A nanobody against a YdhG-like protein, change by change

The target was a YdhG-like domain-containing protein from Actinomycetota: MESVDEYLAAQPDANRKALDRIRKIVKKTLPGSEDAYSYAIIGFRYNKKFVIYISGWQDHLSFHGFSVPLGNELVAKYPAFLKLKGRTLHFQPKPDIPEQMVRELVLARVAELGL

The starting nanobody was: QVQLVESGGGLVQPGGSLRLSCAASGSSDNVLFQGWYRQAPGKQRELVAHIDPFGITKYADSVKGRFTISRDNAKNTVYLQMNSLKPEDTAVYYCNEESLVDTDDDDEPLAREESWGQGTQVTVSS

In silico complex, binder last:
Amino acid sequence: MESVDEYLAAQPDANRKALDRIRKIVKKTLPGSEDAYSYAIIGFRYNKKFVIYISGWQDHLSFHGFSVPLGNELVAKYPAFLKLKGRTLHFQPKPDIPEQMVRELVLARVAELGL
Amino acid sequence: QVQLVESGGGLVQPGGSLRLSCAASGSSDNVLFQGWYRQAPGKQRELVAHIDPFGITKYADSVKGRFTISRDNAKNTVYLQMNSLKPEDTAVYYCNEESLVDTDDDDEPLAREESWGQGTQVTVSS
Repeated sequence: MESVDEYLAAQPDANRKALDRIRKIVKKTLPGSEDAYSYAIIGFRYNKKFVIYISGWQDHLSFHGFSVPLGNELVAKYPAFLKLKGRTLHFQPKPDIPEQMVRELVLARVAELGL
Repeated sequence: QVQLVESGGGLVQPGGSLRLSCAASGSSDNVLFQGWYRQAPGKQRELVAHIDPFGITKYADSVKGRFTISRDNAKNTVYLQMNSLKPEDTAVYYCNEESLVDTDDDDEPLAREESWGQGTQVTVSS
């Protein structure tokens, strides 16, 4: 059984740092949200629903859970950082990921779910 | 859907070696685990070895030091090098992959998906 902390510890250094920073931004954006190990990745619950997931892979990081139309909108705003594949936004573990981008992704998803 | 095709099985004498290959088609960006399982007649399928996205491996105790799992990402292929084979290693060997996939459900946007090959027979006998 793994936890969020164990998941992060197993990540390559660049992935872990980016994911941990994003984890903190999500929790700051949604006070009262909780992170949990879910689907073998990091999920965030808000108002009793999982609203967004983040994950780290060999050659990318991901935000999961967006509708296709919302994902397209977000890529159009942040094309230097995001690429859409299905309902998943791919990005690289860079230290310069804008906090505003993360905040916008989270809030747009919450609005999409009507929370 | 990912399709997995095993090759490299056969008949070998005790102490011999074989290398199994598992070629994947239909790519997945979010592979959680890739591995090898085996099933001997009258027994349950058991894990032999698996590898995670970062190359961390796990082996059944019965094969440690004799078998090595490896991966060539450019070829979408996973290998099992089997050395010092024993009659107890006789089984059908199955390649396995577990991935995350998107769903159309806003409330449950992810699912775990398992894929299996058809199996390849390994027989260790004099």

Numbering runs sequentially along each chain, without an antibody scheme. All structures and effects here were computed, not measured, and real binding may differ.

The binder's L32 (CDR1), P53 and F54 (CDR2) and L100 (CDR3) gathered around target W57. Further along CDR3, L110 lay against target Y39, Y53 and H64, while acidic side chains met target R87 and K49. Each mutant was built on the best design so far, called the reference. Changes always name binder residues.

1. N30V, L100W, T103V and P109S. N30 had hydrogen-bonded to target W57 and H60, L100 had touched Y39, I41 and W57, T103 had grazed R87, and P109 had rested on Y53 and G65. The mutant's predicted hold on the target was far weaker. No reliable pose emerged, so lost hydrogen bonds or an oversized tryptophan are only guesses.

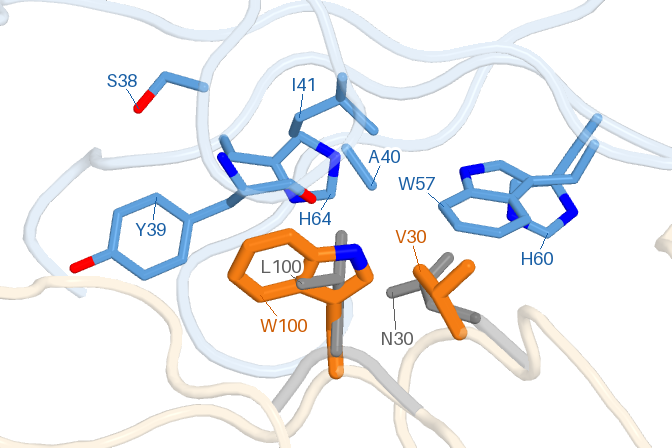
N30V and L100W overlaid on the reference pose near target Y39, I41 and W57, with old side chains gray, new ones orange and target residues blue. Dashes in these pictures mark polar contacts in a single prediction; the text counts only contacts that most of the models share.

2. N30G, P53L, D102E and A111K. N30 and P53 had contacted target W57, D102 had hydrogen-bonded to R87 and T88, and A111 had brushed Y39. Predicted recognition was essentially intact, and the reference stayed. E102 kept both partners and L53 added a backbone hydrogen bond to target Q58, perhaps offsetting the loss of N30's bonds and binder D29's salt bridge to target K85.

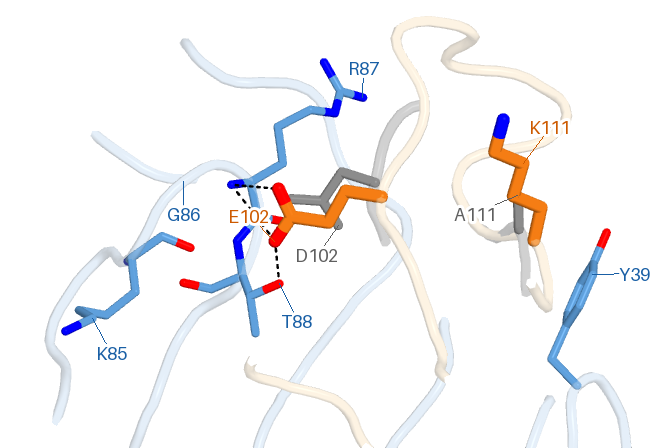
D102E and A111K with target Y39, R87 and T88.

3. L100F and L110D. Both leucines had leaned on target Y39, with L110 also bonding to it through the backbone. Set against the reference, this was a much weaker binder in the prediction. It had no dependable pose. Burying a carboxylate among aromatic rings was plausibly costly, though F100 may have contributed.

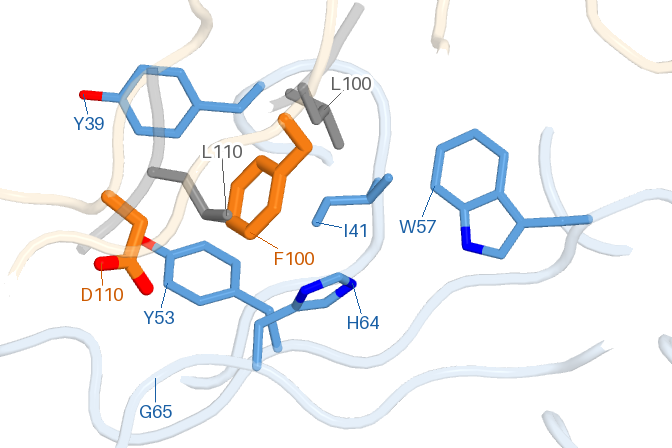
L100F and L110D among target Y39, I41, Y53 and H64.

4. N30G and D52A. N30 had bonded to target W57 and H60, while CDR2's D52 had no steady partner. Binding-wise, the mutant was predicted to be improved, and it became the reference. G30 and A52 hardly touched the target, but binder F33 gained target A40 and F54 gained G56, while L100 left W57. Removing an unpaired charge may have helped the loops settle, since N30G had brought no net gain in mutant 2.

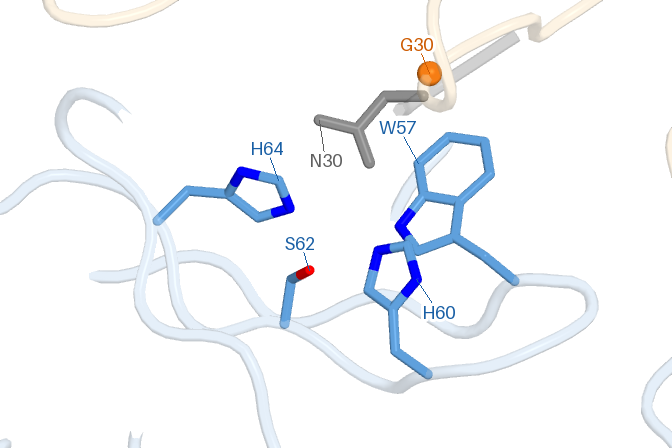
N30G beside target W57 and H60.

5. A52P, F54A, D102E and T103N. F54 had covered target Q11, P12, G56, W57 and Q58, D102 had held R87 and T88, and A52 and T103 had been peripheral. The modelled hold was far weaker. A54 reached only P12 and W57, and binder L100 lost target I41. With D102E tolerated earlier, the missing ring was a likely cause, though proline could also have distorted CDR2.

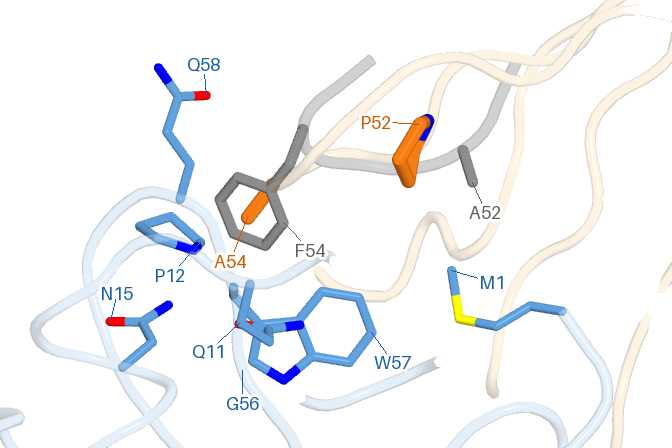
F54A and A52P near target Q11, P12 and W57.

6. P53L and A111K. P53 had rested on target W57, and A111 had skimmed Y39. Computed recognition was about the same, so neither change was kept. The new side chains made the same contacts as the old, suggesting some latitude at both positions.

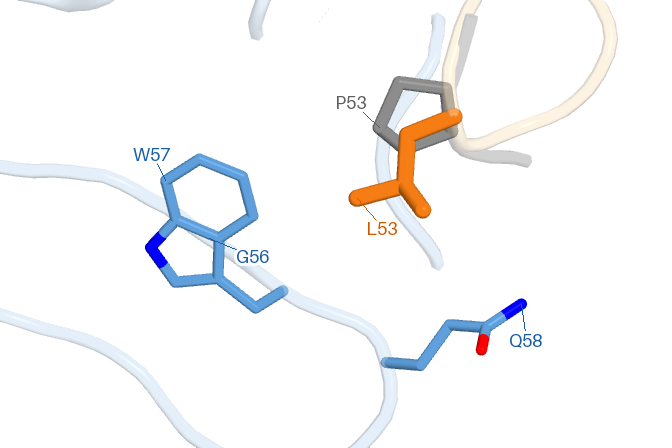
P53L against target W57.

7. D105N and L110F. D105 had grazed target R87, and L110 had sat against Y39, Y53 and H64. Compared with the reference, this was expected to be a weaker binder. F110 added target I41 but lost the backbone bond to Y39, and binder L32 and F33 came off target A40. The larger ring may have shifted the binder's seating.

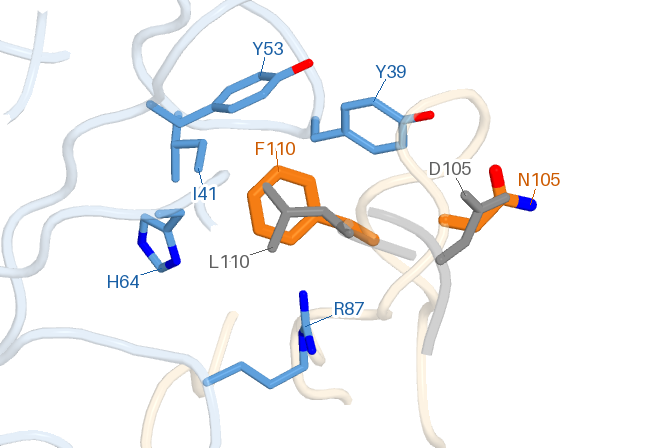
L110F and D105N with target Y39, Y53, H64 and R87.

8. D105N and D107T. D105 had only skirted target R87, whereas D107 had formed a salt bridge with K49. Predicted binding was badly impaired. No trustworthy pose was found. Mutant 7 had kept a pose with D105N, which points tentatively to the charge removed at 107.

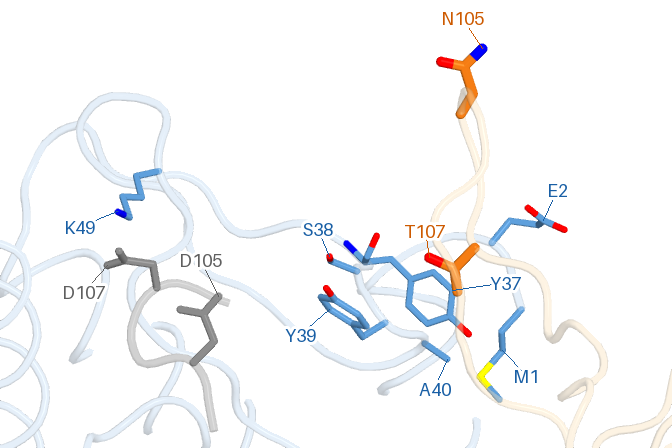
D107T and D105N overlaid on the reference pose, with target Y39 and K49.

9. G30D, V31T, L32G and D105Q. L32 had pressed on target A40 and W57, and the others had made only glancing contacts. The computed hold was much weaker. D30 gained hydrogen bonds to target H60 and S62, but G32 left A40 and barely reached W57, and binder D107 lost target K49. The new polar bonds apparently could not cover those losses.

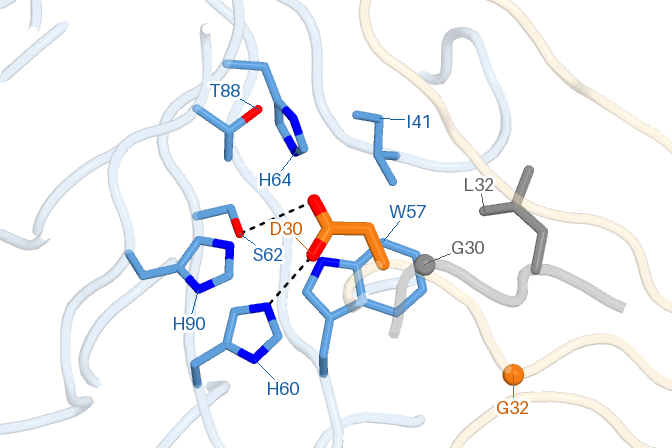
G30D and L32G near target W57, H60 and S62.

10. D29S, P53L, I56V and D107E. D29 had touched target H60, P53 had met W57, I56 had lain on M1 and A10, and D107 had paired with K49. Recognition was predicted to be better, and all four changes entered the reference. E107 kept the salt bridge and binder L100 regained target W57, while S29 and V56 touched less. L100 had done the same in mutant 6 without benefit, so the contacts leave this gain unexplained.

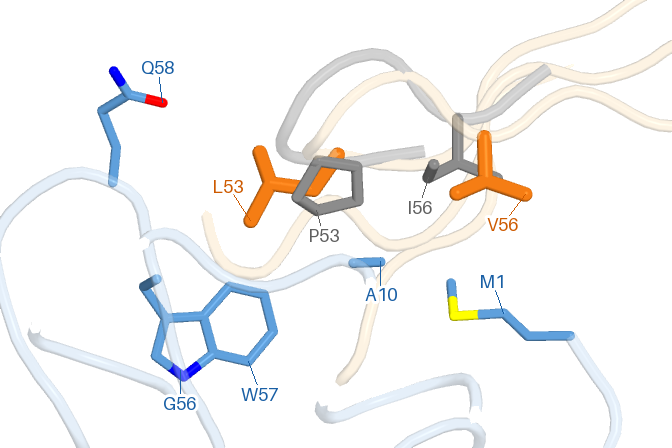
P53L and I56V with target M1, A10 and W57.

11. F33H and L110P. F33 had sat on target A40, and L110 on Y39, Y53 and H64. Next to the reference, this was a far weaker binder in the model. H33 had no steady contact, P110 kept only H64, and binder D106 lost its salt bridge to target R87. Proline lacks a backbone NH, which may explain the vanished bond to Y39.

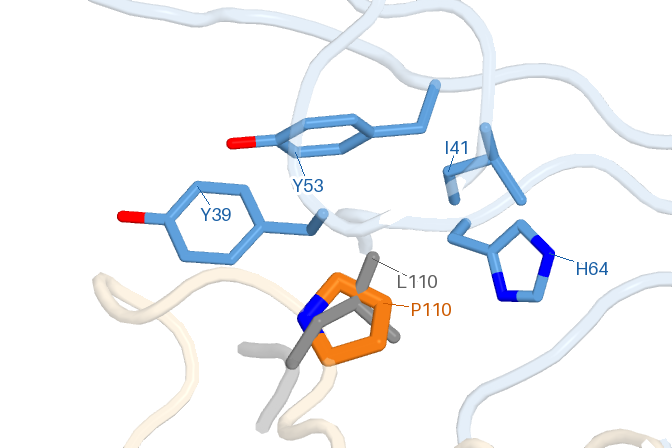
L110P with target Y39, Y53 and H64.

12. F54T, V56I, D104E and D105W. F54 had spanned the target's patch around P12 and W57, V56 had brushed A10, and both aspartates had brushed R87. Binding was predicted to be greatly impaired. T54 only grazed target A10, and binder D106 sat near the like-charged target E112. Threonine was probably too small and polar to replace the ring.

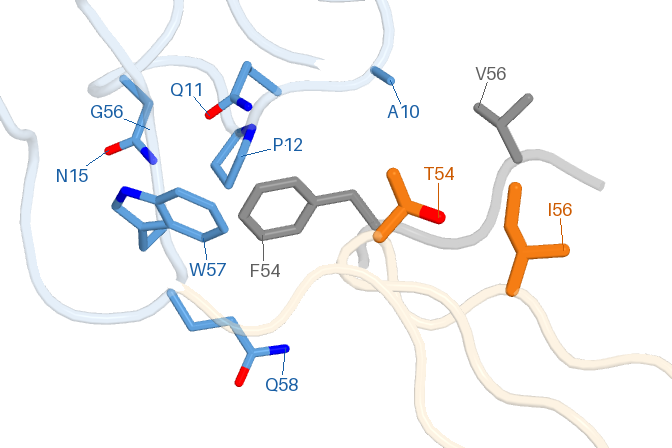
F54T and V56I near target A10, P12 and W57.

13. Q34R and E114F. Neither Q34 in CDR1 nor E114 in CDR3 had steadily touched the target. The predicted hold was stronger, making this the reference. The new residues made no steady contact either, so any explanation, such as better loop support, is speculative.

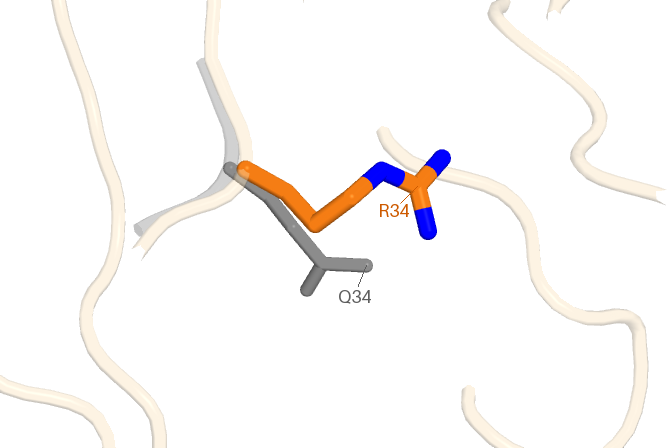
Q34R, with no target residue close enough to draw.

14. L53G and F54L. Both old residues had contacted target W57, with F54 also covering Q11, P12 and Q58. Modelled recognition was far poorer. L54 kept those three, but positions 53, 54 and 100 all lost W57. Uncovering that tryptophan was the likely cost.

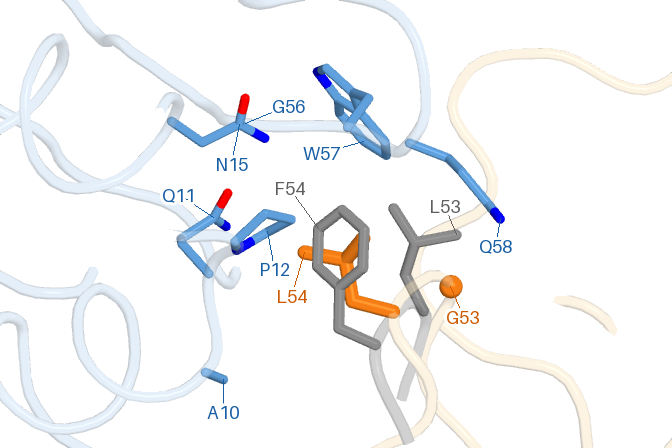
F54L and L53G beside target P12, W57 and Q58.

15. D105V and L110P. D105 had lightly touched target R87, and L110 had both packed against and bonded to Y39. Relative to the reference, this was predicted to bind more weakly. V105 gained a backbone bond to R87, but P110, L100 and E108 of the binder all lost target Y39. As in mutant 11, proline seemed to loosen the grip on that tyrosine.

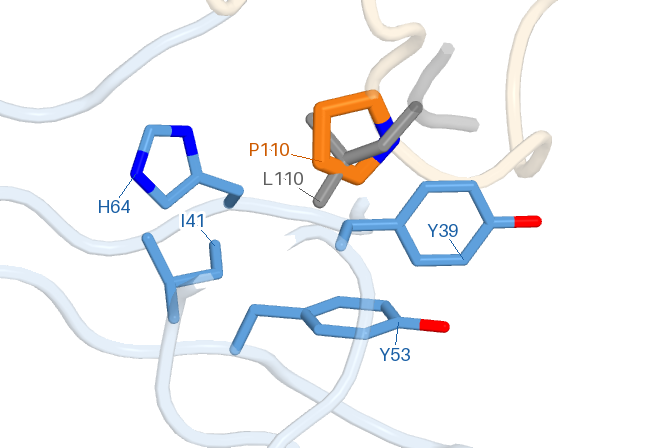
L110P beside target Y39, I41, Y53 and H64.

16. L32V and F33W. Both old residues had touched target A40, and L32 also W57. Computed binding was impaired. V32 kept both partners, while W33 moved from A40 to target M1, perhaps because the indole was too large for the spot.

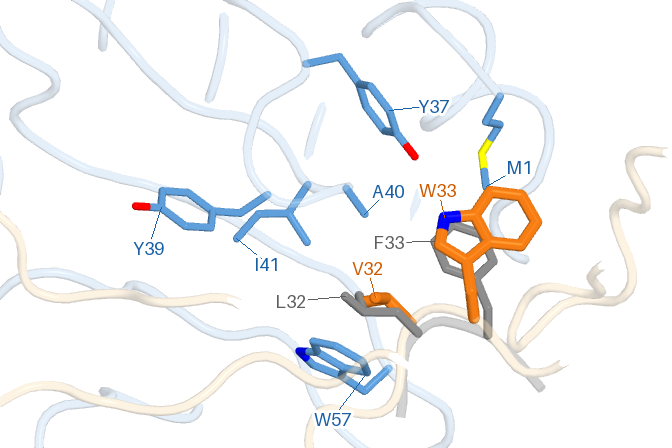
L32V and F33W near target M1, A40 and W57.

The best design was mutant 13, predicted to bind far better than the start, with a confidently modelled interface. It carried D29S, N30G, Q34R, D52A, P53L, I56V, D107E and E114F: QVQLVESGGGLVQPGGSLRLSCAASGSSSGVLFRGWYRQAPGKQRELVAHIALFGVTKYADSVKGRFTISRDNAKNTVYLQMNSLKPEDTAVYYCNEESLVDTDDDEEPLAREFSWGQGTQVTVSS

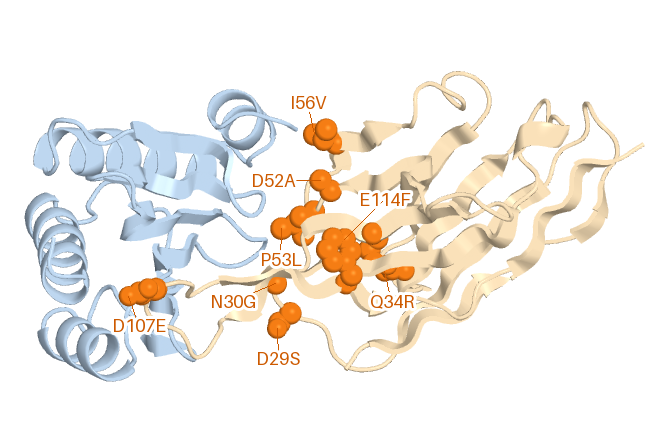
The final complex, target pale blue and binder pale orange, with side chains that differ from the start as orange spheres.

Changes always came in groups, so preferences at single positions are inferences. The predictions favored hydrophobic cover for target W57 and A40: leucine at binder position 32, phenylalanine at 33 and 54, and leucine or proline at 53. Around target Y39 they favored leucines at 100 and 110, with the backbone bond from 110 intact. Acids at 102 and 106 suited target R87, and an acid at 107 looked worth keeping, although its bridge to target K49 was not part of the final interface. The predictions argued against shrinking F54, stripping the side chain from 32, enlarging L100, swapping F33 for histidine or tryptophan, and putting a charge, an aromatic ring or proline at 110.